# Reshaping a Nanobody Interface on a Bacterial Nucleotidyltransferase Domain

The target, a nucleotidyltransferase domain-containing protein from Bacteria: MKIHGATKTELNKILKRVIDAYQPEKIILFGSYAYGKPDSDSDLDLLIIKKTSDRFIDRWINIRQIVSDPKRSIPFDPIVLTPEEIEERLAMGDQFVEEIIKKGEVLYAA

The starting binder, a nanobody: EVQLVESGGGLVQAGESLRLSCAASGSTSGIYMMGWYRQPPGKQREGVAAIFRFGFLSYAESVKGRFAISKANAKNTVYLQMNSLRPEDTAVYYCKVVKGDDNYWGQGTQVTVSS

This is the structural model for those sequences.
Amino acid sequence: MKIHGATKTELNKILKRVIDAYQPEKIILFGSYAYGKPDSDSDLDLLIIKKTSDRFIDRWINIRQIVSDPKRSIPFDPIVLTPEEIEERLAMGDQFVEEIIKKGEVLYAA
Amino acid sequence: EVQLVESGGGLVQAGESLRLSCAASGSTSGIYMMGWYRQPPGKQREGVAAIFRFGFLSYAESVKGRFAISKANAKNTVYLQMNSLRPEDTAVYYCKVVKGDDNYWGQGTQVTVSS
């Protein structure tokens, strides 16, 4: 994990809110903070795995509302996939999902 | 400071097609979502279609199978192909872009579908 100081504080706030309000199955850190070279403009890239029948846009809106914080300076854009969607993409050879599963850091598992 | 320019609206007959476009310019890195909303006469604005980072898509149920959203990344332009148009698709169509916590809206383009 390449997360320090104020960024780690913000990540912990996001994690607590998501876990408490959304109760996902798993949260995985990916991108520059997990296996890249983060800078001041880097996103906190989280994959949230949640069993749900909600549409992608409704999950996306819901998480952004749950973690809404006018004081947060770190860019945050959630990706919320179901376990079935993860398996479908892996079966199709989706390199984006494969990279997250292979190289990402599990921050929470139910 | 994203500027949006919509085009492609107009008057068509039921069953015909239109293609809307929305070009984003200015500070366009970090765009999380580009999409289309519409406001029918006398009704509230409603979501139509969206494309997200990494290619994820979402559609309203009323347009699934008839409308298709796509993006030309090199041009920062999103398109809405609208097929099999119905009079109830008549609305002002708005482009929306989400960058970080900021929302940007186009001025809207009128689509009118006559029977």
């Amino acid at each position: 994990m390449k997360i320090h100081g104020a960024t780690k504080t913000e990540l912990n706030k996001i994690l607590k809110r998501v876990i408490d309000a959304y109760q996902p199955e798993k949260i995985i850190l990916f991108g520059s903070y997990a296996y890249g070279k983060p800078d001041s403009d880097s996103d906190l890239d989280l994959l949230i795995i949640k069993k749900t029948s909600d549409r992608f846009i409704d999950r996306w809106i819901n998480i952004r509302q749950i973690v809404s914080d006018p004081k947060r300076s770190i860019p945050f854009d959630p990706i919320v996939l179901t376990p079935e969607e993860i398996e479908e993409r892996l079966a199709m050879g989706d390199q984006f999902v494969e990279e997250i599963i292979k190289k990402g850091e599990v921050l929470y598992a139910a | 400071e994203v500027q949006l320019v919509e085009s492609g609206g107009g008057l068509v007959q039921a069953g015909e097609s239109l293609r809307l476009s929305c070009a984003a310019s200015g500070s366009t890195s970090g765009i999380y979502m580009m999409g289309w909303y519409r406001q029918p006469p006398g009704k509230q604005r409603e979501g139509v279609a969206a494309i997200f980072r990494f290619g994820f898509l979402s559609y309203a149920e009323s347009v699934k199978g008839r409308f298709a959203i796509s993006k030309a990344n090199a041009k920062n332009t999103v398109y809405l192909q609208m097929n099999s148009l119905r009079p109830e698709d008549t609305a002002v169509y708005y482009c929306k872009v989400v960058k970080g916590d900021d929302n940007y809206w186009g001025q809207g383009t009128q689509v009118t579908v006559s029977s």

Residues are numbered sequentially along each chain as shown, not by an antibody scheme. Structures and binding outcomes alike were computed with a structure prediction model; nothing was measured in the lab.

The target site combines two kinds of surface. One is greasy and partly aromatic: F56, I57, W60 and I61 on helices, I79 and L81 on strands, and F96 on another helix. The other is charged, with the acids D43, D45 and D77 in one group and the bases R55, R64, R72 and R89 spread around it.

The starting nanobody met this site with all three of its variable loops, CDR1 to CDR3. In CDR2, F52, F54 and F56 covered the greasy surface, while R53 paired with the target's three acids. CDR1 supplied Y32 and M33. CDR3 supplied V98, G100 and D101, the last in a salt bridge with the target's R72. Each round below tested one or two swaps on the current lead, which at first was this starting design.

## Round 1: M33->L

M33, in CDR1, lay against the target's W60. The swap exchanged one greasy side chain for another of similar size.

The M33->L variant, modelled in complex with the target, was seemingly no different as a binder, and the current lead stayed in place. L33 kept the contact with W60. Either side chain probably gives that ring the nonpolar surface it needs.

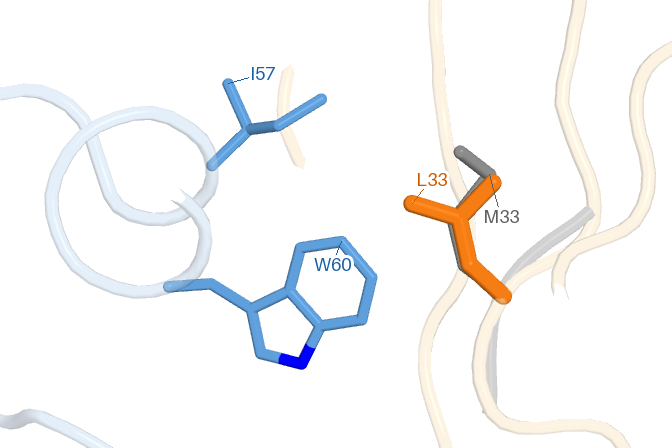
Close-up of M33->L, with the binder's old side chain in gray, the new one in orange, and the target's I57 and W60 in blue. Only one of the repeated predictions is pictured each time, with dashes for its possible hydrogen bonds; the description keeps to bonds found in a majority of the models.

## Round 2: F54->G and F56->Y

Both positions are in CDR2. Binder F54 touched the target's I79 and F96; binder F56 touched F56, I79, L81, R89 and F96.

Together, the swaps were expected to lower affinity for the target by a large margin, so the lead was unchanged. The model found no reliable placement for either new side chain, so no new contacts can be read. Glycine has no side chain to fill a greasy pocket, which may be part of the reason, but the pair does not show which swap did the harm.

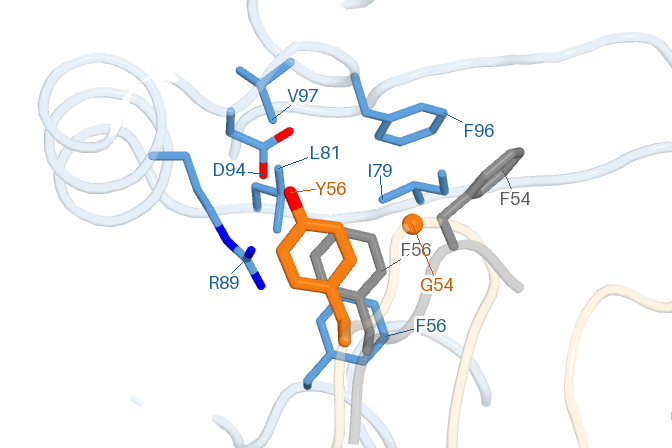
Close-up of F54->G and F56->Y, with the target's F56, I79, L81, R89, D94, F96 and V97.

## Round 3: F54->M and V98->P

F54 again faced the target's I79 and F96. V98, in CDR3, rested on W60.

Binding was evaluated computationally for the pair, which was predicted to hurt it badly; the lead stayed. Neither new residue was placed with confidence. Proline restricts the backbone and could have disturbed CDR3, while methionine gives up an aromatic ring. The two effects cannot be separated here.

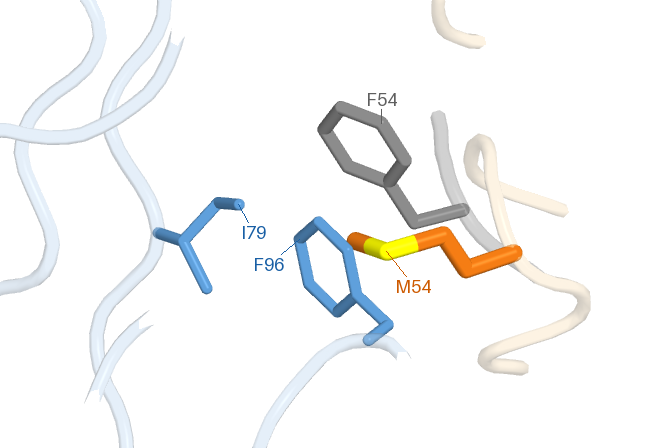
Close-up of F54->M, laid onto the earlier design's pose, with the target's I79 and F96.

## Round 4: V98->F

The same CDR3 valine, still resting on the target's W60, was exchanged for a larger, aromatic residue.

Predicted engagement of the target by the V98->F variant intensified clearly, and it became the current lead. F98 kept the contact with W60. Elsewhere, the binder's R53 gained contact with the target's D77, including a hydrogen bond to its backbone. The likely reason is that a bigger aromatic side chain offers W60 more surface.

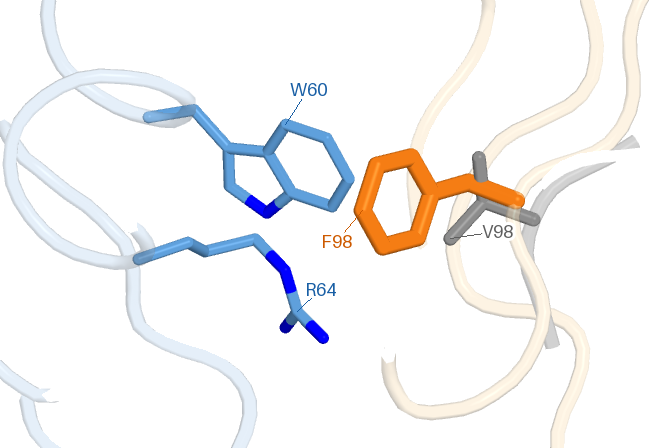
Close-up of V98->F, with the target's W60 and R64.

## Round 5: A50->G

A50, at the start of CDR2, made only marginal contact with the target's I57.

For the binder carrying A50->G, the modelled association with the target was disfavored relative to the current lead, which was kept. G50 had no lasting contact with the target. So small a loss hardly accounts for the result; glycine's extra flexibility may have loosened the loop.

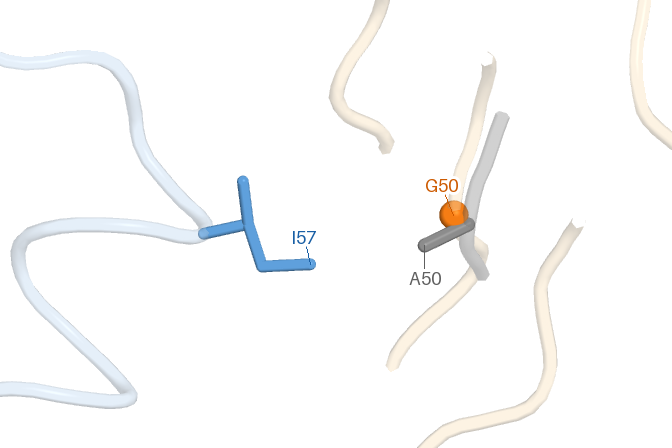
Close-up of A50->G, with the target's I57.

## Round 6: A50->P and Y59->D

A50 grazed the target's I57, and Y59, also in CDR2, grazed R55.

The double variant, modelled in complex with the target, was seemingly a much weaker binder, and the lead stood. Neither new side chain had a trustworthy position. Proline's rigidity may have strained the loop, but the share owed to each swap is unknown.

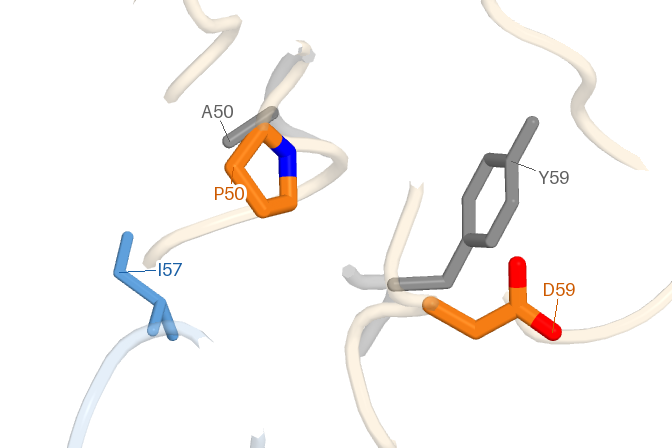
Close-up of A50->P and Y59->D, laid onto the earlier design's pose, with the target's I57.

## Round 7: Y32->R and S58->D

Y32, in CDR1, was well connected: it hydrogen-bonded to the target's D43 and to the backbone of F76, and touched D43, W60, R64, F76 and D77. S58, in CDR2, touched only I57.

The two swaps together were expected to raise affinity for the target, plainly rather than slightly, and the pair became the current lead. R32 formed a salt bridge with D43, kept the hydrogen bond to F76's backbone and touched D77, though it also sat near the like-charged R64. D58 formed a salt bridge with R55, touched R55 and I57, and hydrogen-bonded to the backbone of target F56. Some contacts by R53 and G100 were lost. The probable gain is charge pairing, with a base facing an acid and an acid facing a base, but the round does not divide the credit.

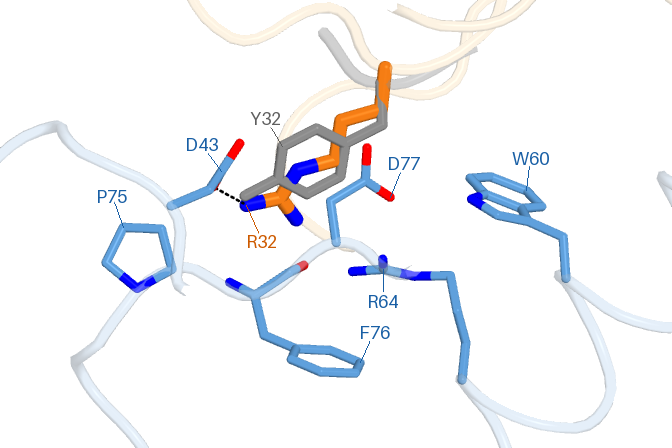
Close-up of Y32->R, with the target's D43, W60, R64, P75, F76 and D77.

## Round 8: F54->L and F56->Y

Binder F54 now touched the target's F30 as well as I79 and F96. Binder F56 still covered F56, I79, L81, R89 and F96.

Binding was evaluated in the model for this pair, which was predicted to hurt it severely; the lead was retained. L54 held on to F96 alone, and Y56 lost F96 while keeping its other partners. Leucine's smaller, non-aromatic side chain probably covers less of the pocket, although tyrosine's added polarity may also have contributed.

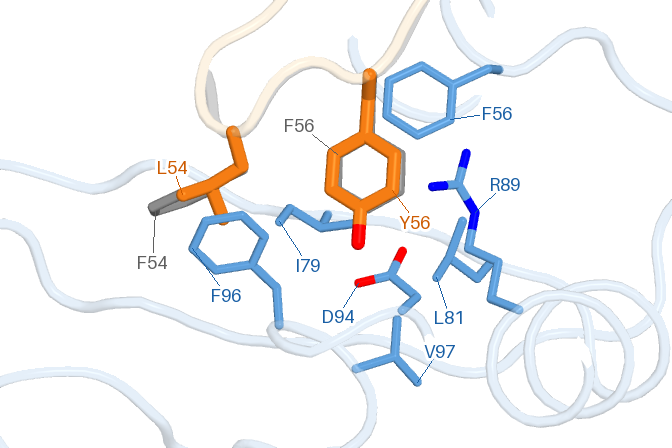
Close-up of F54->L and F56->Y, with the target's F56, I79, L81, R89, D94, F96 and V97.

## Round 9: G100->Y

G100, in CDR3, came only marginally close to the target's R64.

Predicted engagement of the target by the G100->Y variant persisted essentially unchanged, so the lead was not replaced. Y100 did make new contacts, touching P75 and forming a hydrogen bond from its own backbone to R64. Why these brought no predicted gain is not clear from the contacts.

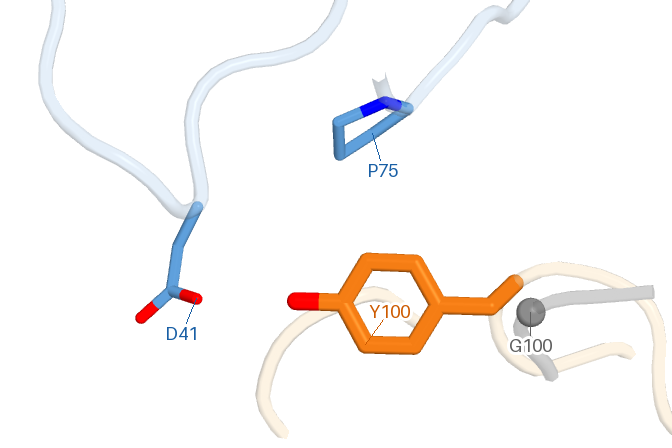
Close-up of G100->Y, with the target's D41 and P75.

## Round 10: D58->G and F98->E

D58 held its salt bridge with the target's R55 and its hydrogen bond to the backbone of F56. F98 touched W60 and R64.

For the binder carrying both swaps, the modelled association with the target was strongly disfavored relative to the current lead, which remained. Neither replacement was placed reliably. One swap removed a charge that had a partner, and the other put a charge where an aromatic ring had met W60. Either could be costly.

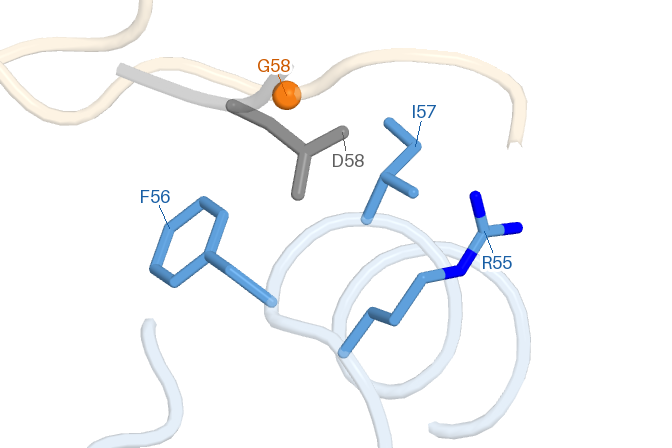
Close-up of D58->G, with the target's R55, F56 and I57.

## Round 11: F52->Y and D58->V

F52, in CDR2, touched the target's F56, I57 and W60. D58 was still paired with R55.

This double variant, modelled in complex with the target, was seemingly a far weaker binder, and the lead held. No dependable pose emerged for either residue. Valine cannot pair with R55, which probably mattered; the effect of tyrosine at 52 remains unresolved.

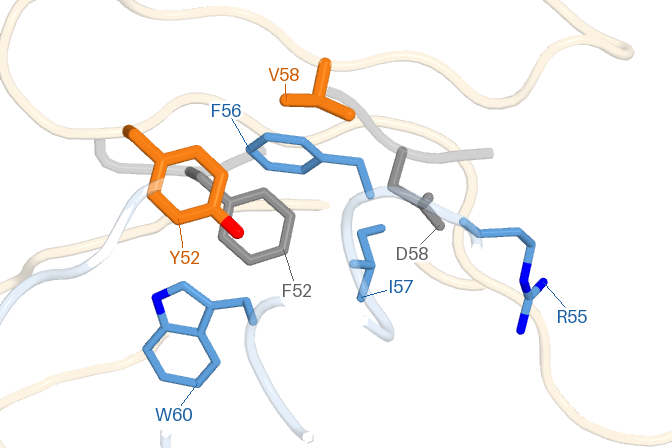
Close-up of F52->Y and D58->V, with the target's R55, F56, I57 and W60.

## Round 12: A50->S and D58->E

A50 grazed the target's I57. D58 kept its contacts with R55, F56 and I57, and its swap preserved the negative charge on a longer side chain.

The pair was expected to lower affinity for the target by a wide margin, and the lead was unchanged. Yet E58 kept the salt bridge with R55 and hydrogen-bonded to the backbones of F56 and I57, while S50 still grazed I57. The contacts do not explain the drop.

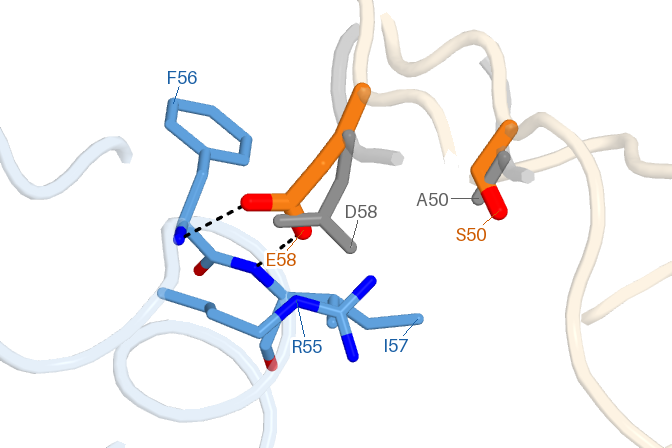
Close-up of A50->S and D58->E, with the target's R55, F56 and I57.

## Round 13: D58->N

This swap tested D58 alone, exchanging its charge for a neutral side chain of nearly the same size.

Binding was evaluated computationally for D58->N, which was predicted to hurt it greatly; the lead stayed. N58 touched only I57, with the salt bridge to R55 and the hydrogen bond to F56's backbone both gone. With size nearly constant, the lost charge is the likeliest reason.

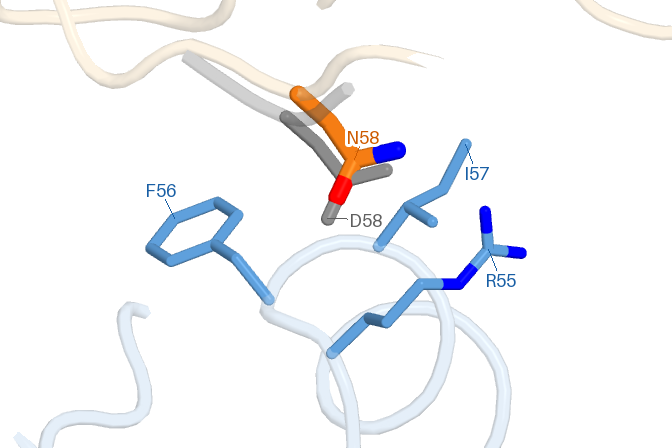
Close-up of D58->N, with the target's R55, F56 and I57.

## Round 14: L57->T

L57, in CDR2, made only a glancing contact with the target's F56.

Predicted engagement of the target by the L57->T variant persisted at about the same level, and the lead was kept. T57 made the same glancing contact. A side chain so little involved probably has little to lose.

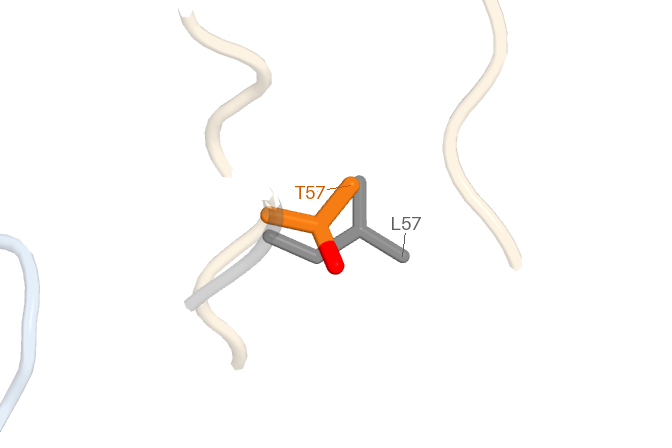
Close-up of L57->T, where no target residue is close enough to be drawn.

## Round 15: L57->G and D58->F

L57 still only grazed the target's F56, while D58 held its salt bridge with R55.

For the binder carrying both swaps, the modelled association with the target was heavily disfavored relative to the current lead, which stood. Neither residue was confidently positioned. Phenylalanine cannot replace aspartate's charge opposite R55, a likely contributor, though glycine may have added to the damage.

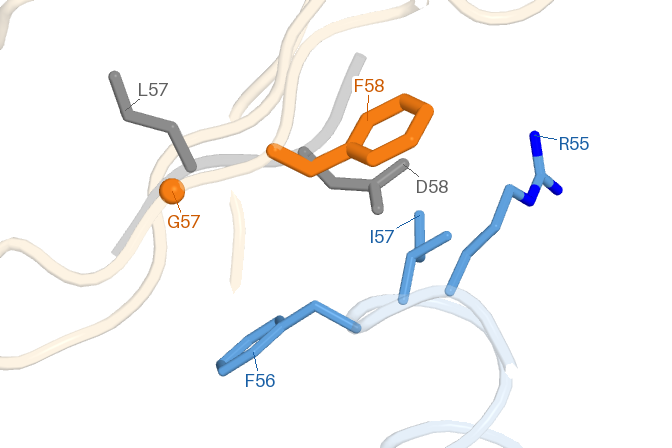
Close-up of L57->G and D58->F, with the target's R55, F56 and I57.

## Round 16: F52->K

F52 touched the target's F56, I57 and W60, and here it was swapped alone.

The F52->K variant, modelled in complex with the target, was seemingly a much weaker binder, so the lead remained. K52 gained a salt bridge with D77 and kept F56 and W60, but lost I57. Elsewhere, F54 lost F30 and D101 lost its salt bridge with R64. A charged side chain probably suits this greasy patch poorly, even with an acid within reach.

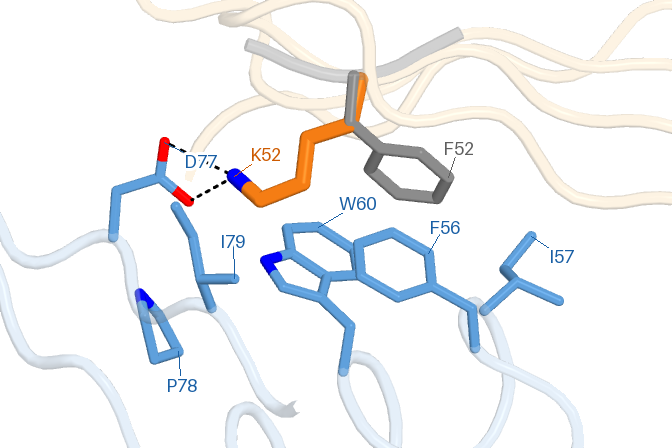
Close-up of F52->K, with the target's F56, I57, W60, D77, P78 and I79.

## Round 17: R32->F and R53->K

R32 paired with the target's D43, hydrogen-bonded to F76's backbone and touched D77. R53, in CDR2, formed salt bridges with D43, D45 and D77.

The two swaps were expected to lower affinity for the target sharply, and the lead was kept. F32 touched W60 and D77 but had no charge to offer D43. K53 kept D43 and D77 and lost D45. Weaker charge pairing with the acids is the likely reason, with the blame shared in unknown proportion.

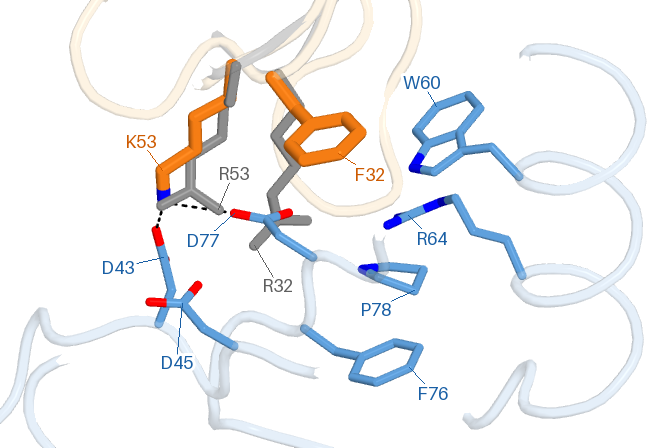
Close-up of R32->F and R53->K, with the target's D43, D45, W60, R64, F76, D77 and P78.

## Round 18: R32->N and D101->S

R32 had the same contacts as before, and D101, in CDR3, formed a salt bridge with the target's R64.

Binding was evaluated in the model for this pair, which was predicted neither to help nor to hurt it appreciably; the lead stayed. N32 hydrogen-bonded to D77 and touched W60, while S101 only skimmed R64. Polar contact at 32 may have partly made up for two lost salt bridges.

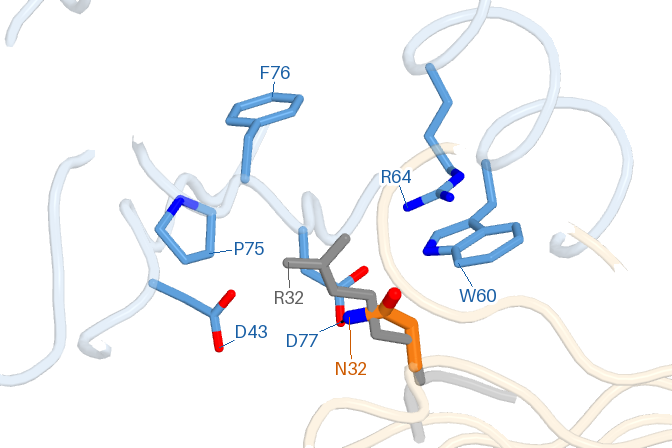
Close-up of R32->N, with the target's D43, W60, R64, P75, F76 and D77.

## Round 19: F98->Y and G100->Y

F98 touched the target's W60 and R64, and G100 came marginally close to R64. Both are in CDR3.

Predicted engagement of the target by the double variant intensified clearly, and it became the current lead. Y98 touched W60 and I61. Y100 touched P75 and hydrogen-bonded through its backbone to R64. R32 no longer crowded R64, and M33 and Y37 gained contact with I57. G100->Y alone had changed little on this same lead, so the gain probably depends on Y98, alone or in combination; F98->Y was never tested by itself.

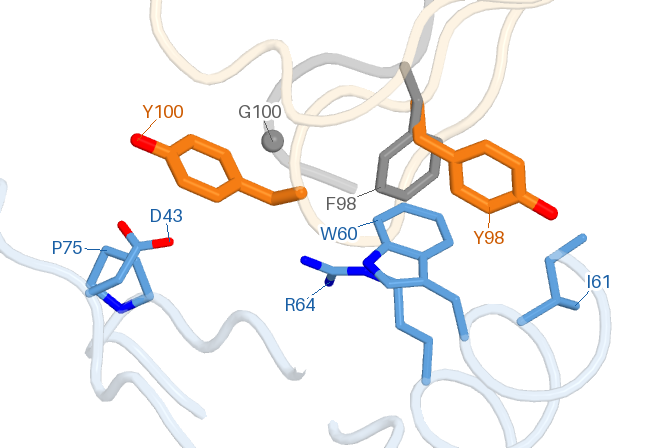
Close-up of F98->Y and G100->Y, with the target's D43, W60, I61, R64 and P75.

## The final design and what this target wants

The last lead was the overall best, predicted to be far better than the start. It carries Y32->R, S58->D, V98->Y and G100->Y: EVQLVESGGGLVQAGESLRLSCAASGSTSGIRMMGWYRQPPGKQREGVAAIFRFGFLDYAESVKGRFAISKANAKNTVYLQMNSLRPEDTAVYYCKVYKYDDNYWGQGTQVTVSS

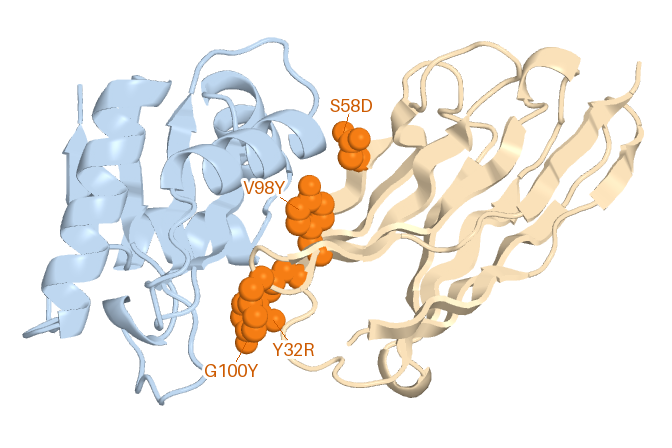
The whole final complex, with the target in pale blue, the binder in pale orange, and side chains that differ from the start as orange spheres.

The predictions favor a binder that matches the site's two characters, greasy against greasy and charge against opposite charge.

CDR2 carries much of the interface. Position 52 favors a large nonpolar side chain against the target's F56, I57 and W60; lysine failed there on its own, even with a new salt bridge. Positions 54 and 56 appear to favor phenylalanine, since every variant there fell far behind, but always alongside a second swap. Position 58 favors aspartate opposite R55. Asparagine alone was much worse, and glutamate did poorly beside A50->S despite keeping the salt bridge, so charge may not be the only requirement.

Facing the acids D43, D45 and D77, arginine at 53 looks valuable, though its replacement was tested only together with R32->F. Position 32 is more forgiving: arginine served well, and asparagine held level alongside D101->S. That same round suggests that the acid at 101 is not essential.

In CDR3, position 98 favors a large aromatic side chain against W60. Tyrosine at 100 was neutral alone and part of a gain beside Y98. Positions 33 and 57 tolerated conservative swaps.

The predictions advise against glycine at 50, and they give reason for caution about proline at 50 or 98, a charge at 52 or 98, and any loss of the acid at 58.